Biochemist: The target is FliS, a flagellar secretion chaperone from Bacillales: MGARTSAAAYQQNAFQTASPGELTLMLYNGCLKFIRLSVNAVEKNDYEAKNINVTKAQKIIRELMVTLRVENETTQQMLQLYDFAYDALVRANINNDVNALEEAASIITDFRDTWKEVIMIDRKQRHGSGVNR

The starting antibody Fv is: VH: QVQLVQSGAEVKKPGASVKVSCKASGYTFTSHGMNWVRQAPRQGLEWMGMIIPKAGITRYAQKFKDRVTMTRDTSTSTVYMELSSLRSEDTAVYYCARSSGIIALASGMDYWGQGTLVTVSS VL: DIVMTQTPLSLSVTPGQPASISCRSSESLVGFFNLSFLYWYLHKPGQPPQLLIYLVSVRYSGVPDRFSGSGSGTDFTLKISRVEAEDVGVYYCMQTRSDDPTFGGGTKVEIK

Computed backbone of the complex, before any changes:
């Protein structure tokens, strides 16, 4: 029946109403994906694909930097680390430097791992304990 | 196995400096912030500051900002806390404590060193 | 600095009975990602402090499920559903919402 298709759409939409933390994890994972693609492109001497994917990774880091509410020295330290990763991507793009790509990935991985468990537990609480009644 | 091993107890005179070391093992040293927390006799826990070993970025509690310096040596996976111009009030057990993530924000201090007693007496 | 106030200052509990510790902050601990940056530690005699609960309610790895945390904003609670002899020590709440993490004054838990 047609109503059952609508119920599936509602379930998909409810699943996709991610918290700010879940959206940030998506940005970290997306950034890491584009860095991996950049490494692959450099290894294949595909410098057009490398430039495209480095640029996408940089845009994600810029989004993280712009949306970060810098209100104290701790969030200023987060901004400094994001800037470190961005600068590594600039060097990597100019020099086709896989080590600089991996340096940026290391910083973004550390942020993702810092937040991952807690944000995923918060997501389960919202969806498992009360939201889906 | 995460382990934080601190340098031994120290006795100092007022006006001197002390440098406490904390050697980390069992994890990727540069992926976790490191905090220093002290406890004076019959007092609670007091955060002194932290260092992010990946970049050497430091953050100091306002109370200690003029007297504390935190450094790290990534080749030996060791952090250092130096406190200068010591006073009798600085007598305390000093702990290093690892952040569960790269920064103290969103991170608990999940592994602690054994503590280092620093005694300041005339 | 954010002041963290714990009550009671001490608890004497019959083994197997519940315990409840209150922590109140001078400012809201809601910050990044709408998370409340509140943590609970246990400082047992002769040992360094150990993390029990992070971000209000998330038990740290290896912490028994008899420990639970709750609360929001400025008011937080640690509950122990059944106190055991190994739970003796001083419990601290701590915040990382401000630049200077601060601890509560502690709550000593002992067995009757």
């Amino acid at each position: 029946m047609g109503a059952r298709t609508s119920a599936a759409a509602y379930q998909q939409n409810a699943f996709q109403t991610a918290s700010p933390g879940e959206l940030t994890l998506m940005l970290y994972n997306g950034c890491l994906k584009f860095i991996r693609l950049s490494v692959n492109a450099v290894e294949k001497n595909d410098y057009e694909a490398k430039n495209i994917n480095v640029t996408k990774a940089q845009k994600i880091i810029r989004e993280l930097m712009v949306t970060l509410r810098v209100e104290n020295e701790t969030t200023q330290q987060m901004l400094q680390l994001y800037d470190f990763a961005y600068d590594a991507l600039v060097r990597a793009n100019i020099n086709n430097d896989v080590n600089a790509l991996e340096e940026a990935a290391s910083i973004i991985t550390d942020f993702r791992d810092t937040w991952k468990e807690v944000i995923m537990i918060d997501r389960k609480q919202r969806h498992g304990s009360g939201v889906n009644r | 196995q995460v382990q934080l091993v601190q340098s031994g107890a120290e006795v100092k005179k007022p006006g001197a400096s002390v440098k406490v070391s904390c050697k980390a093992s069992g994890y990727t040293f540069t992926s976790h912030g490191m905090n220093w927390v002290r406890q004076a006799p019959r007092q609670g826990l007091e955060w002194m500051g932290m260092i992010i070993p990946k970049a050497g970025i430091t953050r100091y509690a306002q109370k200690f900002k003029d007297r504390v310096t935190m450094t790290r040596d990534t080749s030996t996976s060791t952090v250092y806390m130096e406190l200068s111009s010591l006073r009798s009030e600085d007598t305390a057990v000093y702990y290093c404590a690892r952040s569960s993530g790269i920064i103290a924000l969103a991170s608990g201090m999940d592994y602690w060193g054994q503590g280092t007693l620093v005694t300041v007496s005339s | 600095d954010i002041v963290m106030t714990q009550t009671p200052l001490s608890l004497s509990v019959t083994p197997g009975q519940p315990a409840s510790i209150s922590c109140r902050s001078s400012e809201s601990l809601v910050g990044f990602f709408n998370l409340s940056f509140l943590y609970w530690y246990l400082h047992k005699p002769g040992q360094p402090p150990q993390l029990l609960i992070y971000l209000v309610s998330v038990r740290y790895s290896g912490v028994p499920d008899r420990f639970s945390g709750s609360g929001s904003g400025t008011d937080f609670t640690l509950k122990i559903s059944r106190v055991e002899a190994e739970d003796v020590g001083v419990y601290y709440c701590m915040q990382t919402r401000s630049d200077d993490p601060t601890f509560g004054g502690g709550t000593k838990v002992e067995i009757k």

Where do they meet?

Structural biologist: On a mostly helical surface, where the target's hydrophobic Met78, Leu81, Trp115 and Val118 lie among polar residues such as Asn72 and Asp110. All structures and effects here are computed predictions, unconfirmed by experiment. Numbering is sequential along each chain; antibody residues are marked heavy or light, and the rest are the target's.

Biochemist: Heavy Ile102 in CDR-H3 contacts Leu81 and Asp110, and its backbone hydrogen-bonds to Thr114. What does heavy Ile102Val do to the interaction?

Structural biologist: It is predicted to loosen it greatly. No reliable pose emerges, so I can only infer that valine is too short.

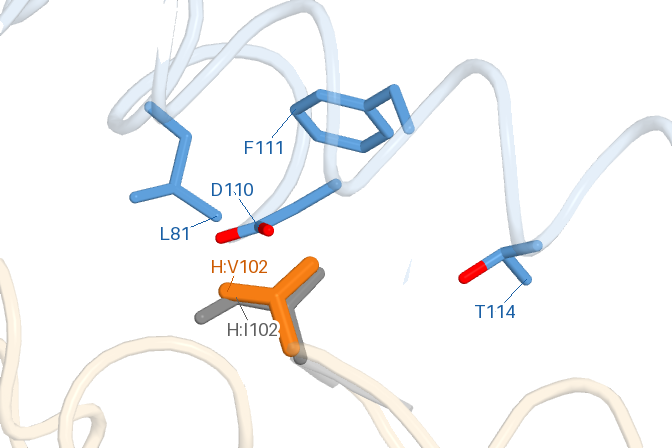
Heavy Ile102Val, old side chain gray and new orange, with target Leu81, Asp110 and Thr114 in blue. The close-ups each come from a single predicted structure, whose polar contacts are dashed; a bond that most other predictions lack is treated as absent in the text.

Biochemist: Heavy Arg59 touches Glu73, while light Phe33 nestles against Pro20, Gly21, Thr24, Trp115 and Ile119. Would heavy Arg59Ile/light Phe33His be an upgrade?

Structural biologist: No, a large predicted downgrade, again without a trustworthy pose. Histidine may be too polar for that pocket, but either mutation could be responsible.

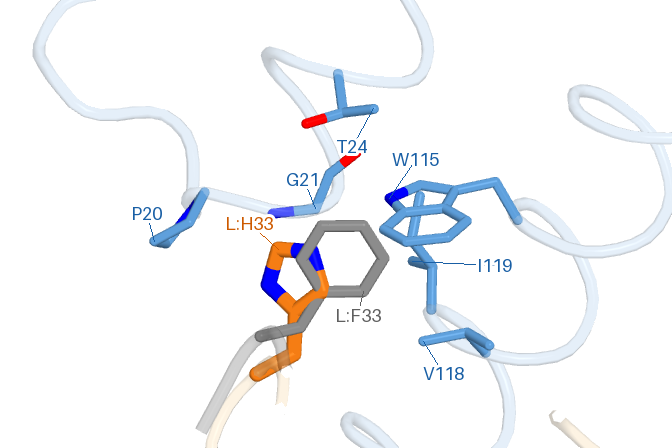
Light Phe33His with target Pro20, Trp115 and Ile119.

Biochemist: Light Arg97 in CDR-L3 only grazes Asn72. Can light Arg97Lys out-bind the starting design?

Structural biologist: No, they tie in the prediction. Its backbone gains a hydrogen bond to Asn72, to no evident benefit, so the starting design stays.

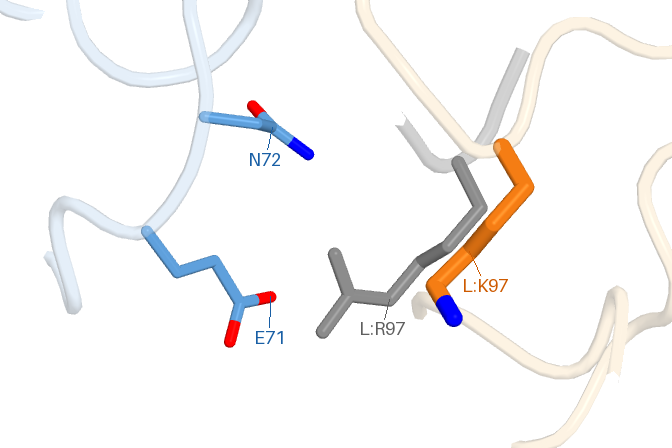
Light Arg97Lys with target Glu71 and Asn72.

Biochemist: Heavy Ile103 rests on Met78. Does heavy Ile103Leu do anything to binding at all?

Structural biologist: Yes, it greatly strengthens predicted binding, giving the best design so far. Leucine meets Gln77 and Leu81, while heavy Ile102 gains contact with Ile107 and a backbone hydrogen bond to Asp110. Moving the side chain's branch probably seats the loop better, although heavy Lys54 loses its salt bridge to Asp110.

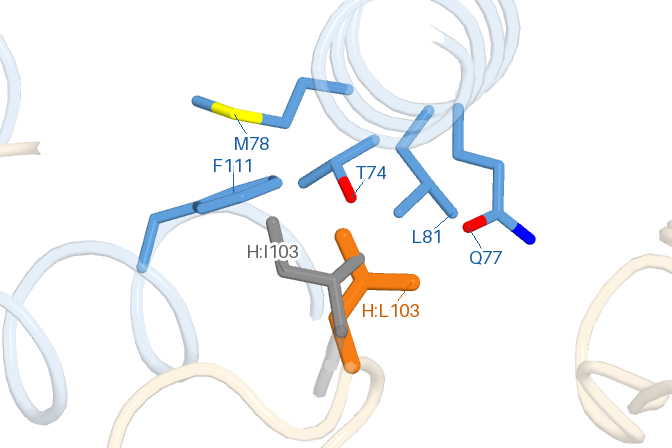
Heavy Ile103Leu with target Gln77, Met78 and Leu81.

Biochemist: Heavy Leu105 now touches Phe111 and Thr114; light Gly31 in CDR-L1 has no consistent partner. How does heavy Leu105Ile/light Gly31Tyr stack up against the best design so far?

Structural biologist: Ahead on predicted binding, and both mutations carry forward. Isoleucine lies against Thr74, Thr114 and Trp115, and tyrosine leans on and hydrogen-bonds to Asn72. That plausibly extends the interface, though their contributions cannot be separated.

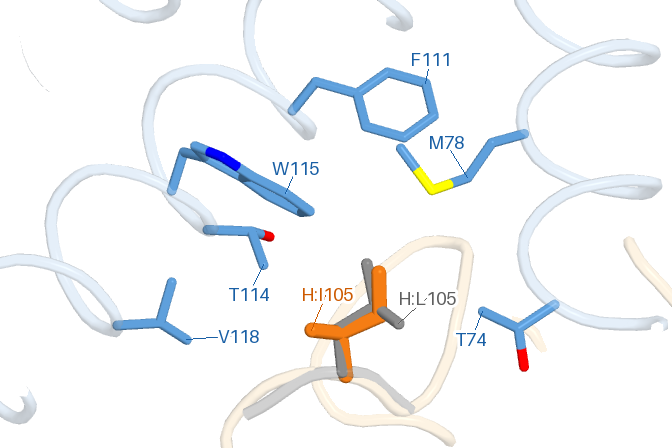
Heavy Leu105Ile with target Thr74, Thr114 and Trp115.

Biochemist: Heavy Ile57 in CDR-H2 touches Gln80, and light Tyr31 holds Asn72. What does heavy Ile57Asn/light Tyr31Phe do to the interaction?

Structural biologist: It sharply loosens the modelled interaction and is dropped. Asparagine hydrogen-bonds to Gln80; phenylalanine contacts Glu71, Asn72, Thr74 and Thr75 without a hydrogen bond. Losing either the hydroxyl or the isoleucine's hydrophobic surface could explain it.

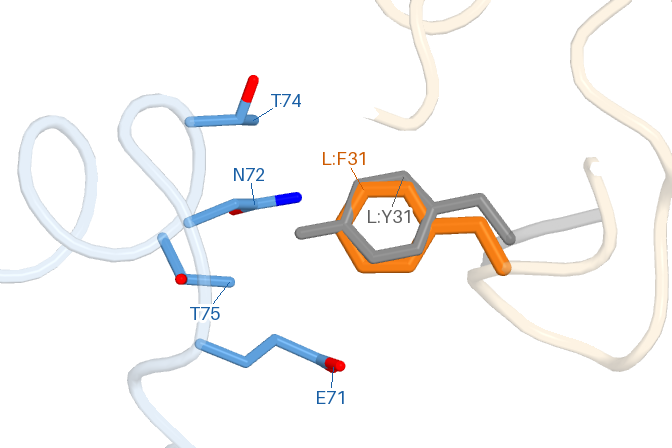
Light Tyr31Phe with target Glu71, Asn72 and Thr75.

Biochemist: Light Asn34 just brushes Asp122 and Arg126. Suppose someone swaps in light Asn34Tyr. Is that an upgrade?

Structural biologist: No, the prediction is more of a wash, so asparagine stays. Tyrosine rests on Arg126 and its backbone bonds to Asp122, but these contacts may be too peripheral to matter.

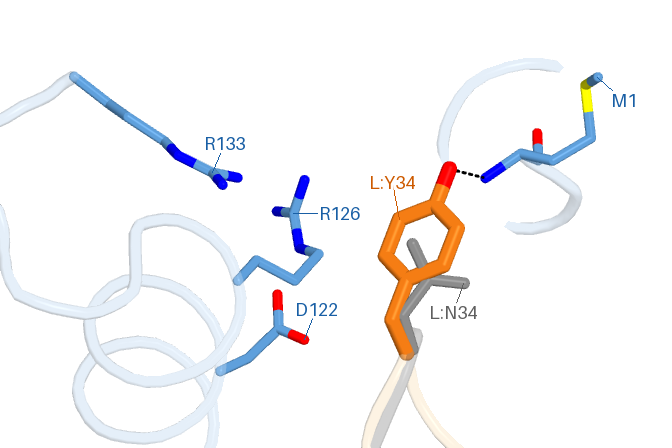
Light Asn34Tyr with target Asp122 and Arg126.

Biochemist: Heavy Ile105 sits against Thr74, Thr114 and Trp115. Can the heavy Ile105Phe mutant out-bind the best design so far?

Structural biologist: No, it is predicted to fall short. Phenylalanine keeps both threonine contacts, but it and light Phe32 lose Trp115. The ring is probably too bulky there.

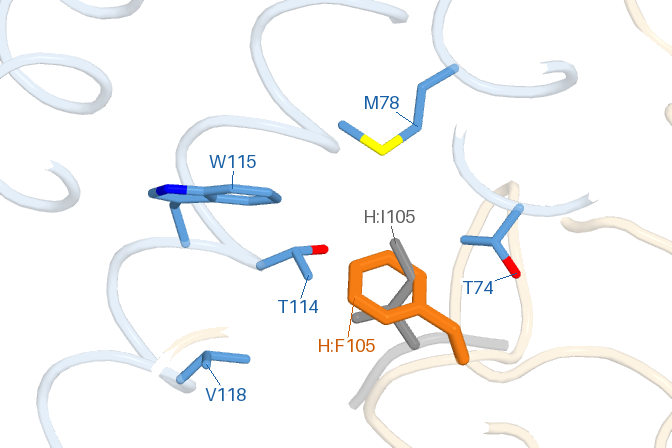
Heavy Ile105Phe with target Thr74, Thr114 and Trp115.

Biochemist: Heavy Ile102 currently contacts Leu81, Ile107 and Asp110. Does heavy Ile102Lys affect binding?

Structural biologist: Yes, predicted binding weakens greatly, so isoleucine stays. Lysine touches only Asp110, without the backbone hydrogen bond, and heavy Leu103 leaves Gln77 and Leu81. Together with valine's result, this suggests a need for both hydrophobicity and sufficient size.

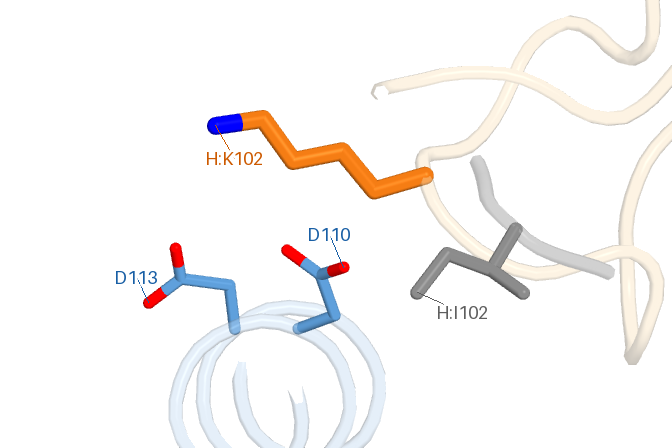
Heavy Ile102Lys with target Asp110 and Asp113, the old binder overlaid on the new pose.

Biochemist: Heavy Met50 scarcely reaches Gln77; light Leu55 in CDR-L2 touches Ile121 and bonds to Gln125 through its backbone. How does heavy Met50His/light Leu55Tyr compare?

Structural biologist: Behind the best design so far, by prediction. Histidine hydrogen-bonds to Gln77 while heavy Arg59 loses that partner, and tyrosine covers Val118 and Ile121. The new contacts may merely displace old ones; neither mutation can be singled out.

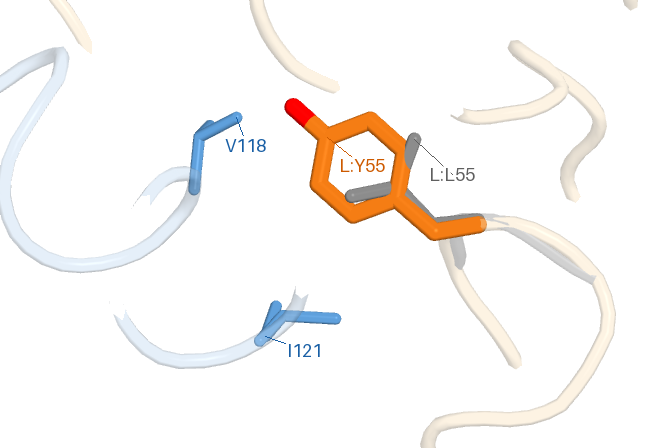
Light Leu55Tyr with target Val118 and Ile121, the old binder overlaid on the new pose.

Biochemist: Light Tyr54, a framework residue, hydrogen-bonds to Glu117. What does light Tyr54Leu do to the interaction?

Structural biologist: The computed interaction loosens greatly, so tyrosine stays. Leucine finds no stable contact, presumably lacking both the reach and the hydroxyl to engage the carboxylate.

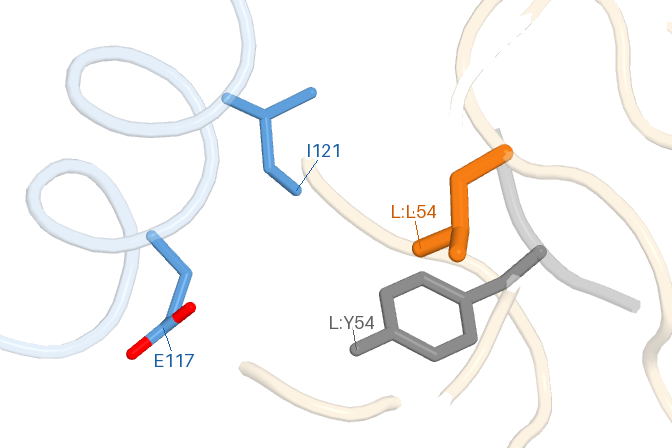
Light Tyr54Leu with target Glu117 and Ile121.

Biochemist: Light Leu35 in CDR-L1 lies on Val118, Ile121 and Asp122. Would light Leu35Phe be an upgrade?

Structural biologist: No, a steep predicted downgrade, and it is discarded. Phenylalanine keeps those partners, but light Leu55 loses Ile121 and Gln125, suggesting that the ring crowds its neighbour away.

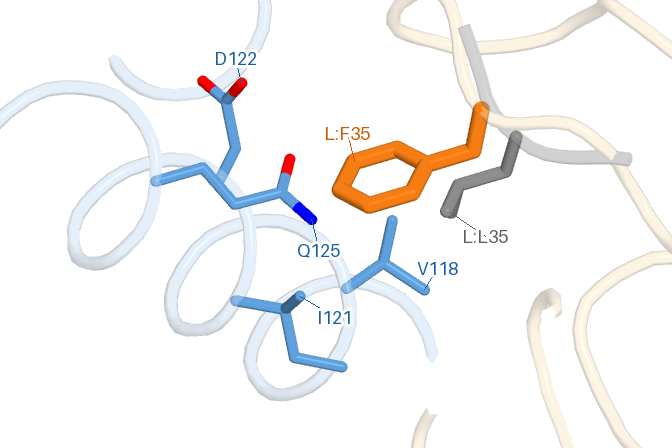
Light Leu35Phe with target Val118, Ile121 and Asp122.

Biochemist: Light Tyr31 both presses on and hydrogen-bonds to Asn72. Can light Tyr31Arg out-bind the best design so far?

Structural biologist: No, its modelled binding falls short. Arginine keeps the hydrogen bond but loses the packing, and the backbone of light Arg97 releases Asn72. This spot seems to prefer a ring and a polar group together.

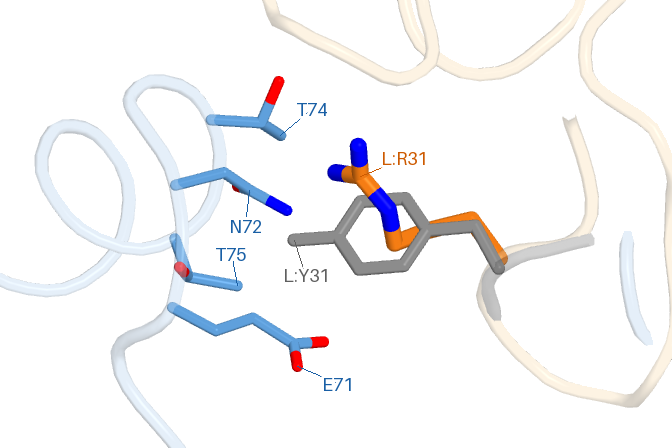
Light Tyr31Arg with target Glu71, Asn72 and Thr74.

Biochemist: Light Val58 in CDR-L2 touches Ile121. Does light Val58Gln do anything at all?

Structural biologist: Not really; it is predicted to be neutral, and valine stays. Glutamine also touches Ile121, so the position may be exposed enough to accept either.

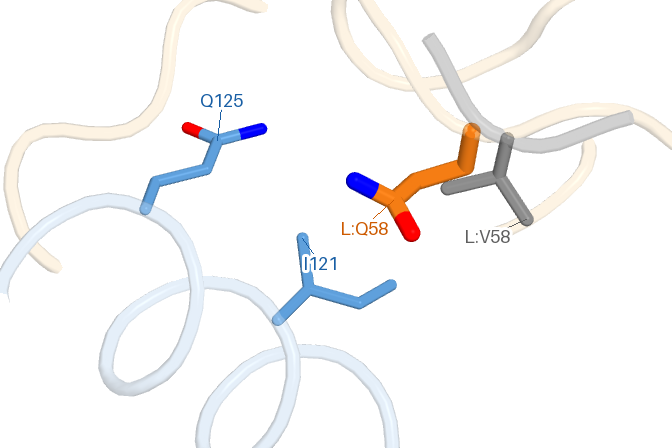
Light Val58Gln with target Ile121 and Gln125.

Biochemist: Heavy Leu103 contacts Gln77 and Leu81. How does the heavy Leu103Gln mutant stack up?

Structural biologist: Behind the best design so far on predicted binding. Glutamine meets Phe111 and hydrogen-bonds to Asp110 through both backbone and side chain. Those bonds probably fail to repay placing an amide in hydrophobic surroundings.

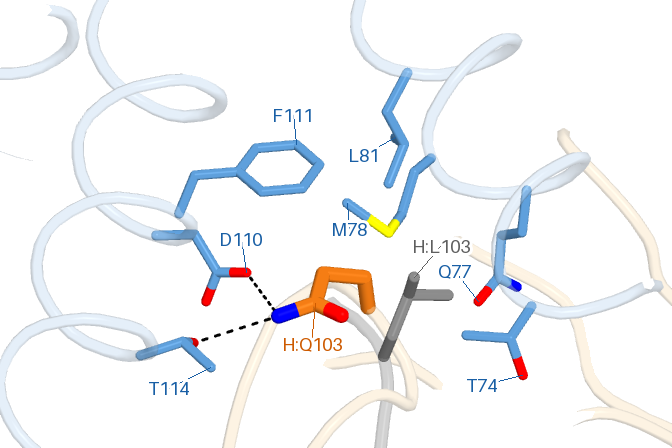
Heavy Leu103Gln with target Leu81, Asp110 and Phe111.

Biochemist: Heavy Lys54 in CDR-H2 lies along Phe84 and Ile107 and hydrogen-bonds to Ser106; heavy Gly101 in CDR-H3 hardly meets Asp110. What does heavy Lys54Leu/Gly101Arg do to the interaction?

Structural biologist: It is predicted to tighten it, and both mutations are kept. Leucine contacts Phe84, Glu103 and Ile107; arginine runs along Asp113 and Thr114 and forms a salt bridge with Glu117. Better hydrophobic matching, the added charge pair or both could be responsible.

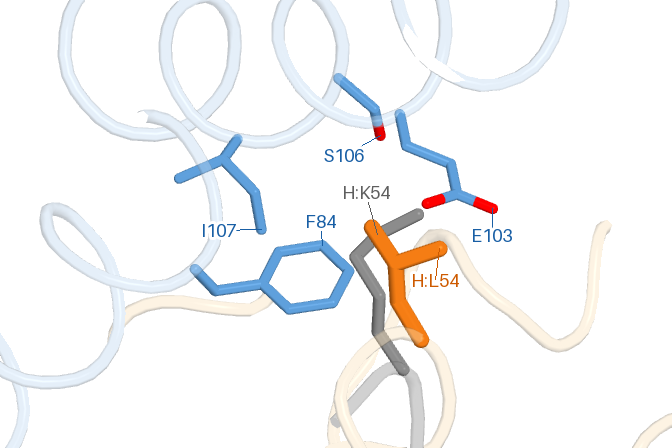
Heavy Lys54Leu with target Phe84, Glu103 and Ile107.

Biochemist: Which design is best overall?

Structural biologist: The one with heavy Lys54Leu/Gly101Arg/Ile103Leu/Leu105Ile and light Gly31Tyr, whose interface is confidently modelled and whose predicted binding far exceeds the start: VH: QVQLVQSGAEVKKPGASVKVSCKASGYTFTSHGMNWVRQAPRQGLEWMGMIIPLAGITRYAQKFKDRVTMTRDTSTSTVYMELSSLRSEDTAVYYCARSSRILAIASGMDYWGQGTLVTVSS VL: DIVMTQTPLSLSVTPGQPASISCRSSESLVYFFNLSFLYWYLHKPGQPPQLLIYLVSVRYSGVPDRFSGSGSGTDFTLKISRVEAEDVGVYYCMQTRSDDPTFGGGTKVEIK

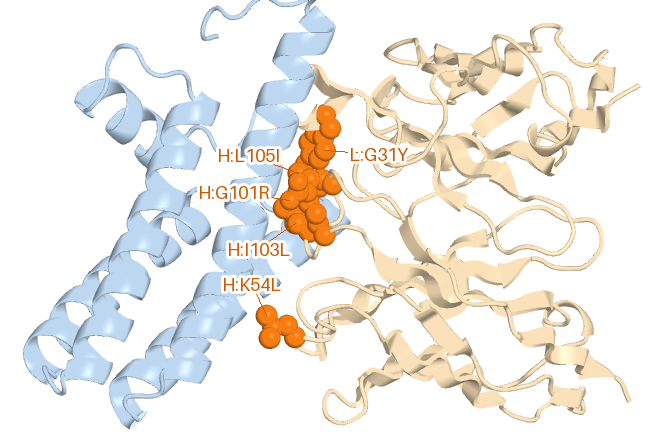
The final complex, target pale blue and binder pale orange, with mutated side chains as orange spheres.

Biochemist: So what does this target want from a binder?

Structural biologist: The predictions favor a closely fitted aliphatic CDR-H3: heavy Ile102 on Leu81, heavy Ile105 on Trp115, and heavy Leu103, the clearest single gain, which ends up against Phe111 and Thr114. Light Phe33 and light Leu35 continue that hydrophobic cover around Val118.

Around this core they favor hydrogen-bonding tyrosines, light Tyr31 at Asn72 and light Tyr54 at Glu117. Heavy Leu54 by Phe84 and heavy Arg101 by Glu117 are favored as a pair, while light positions 34, 58 and 97 tolerate the changes tried.

They disfavor shortened, polar or charged side chains in the core, phenylalanine at heavy 105 or light 35, and replacing either of those tyrosines. An extra hydrogen bond alone is no sign of better predicted binding.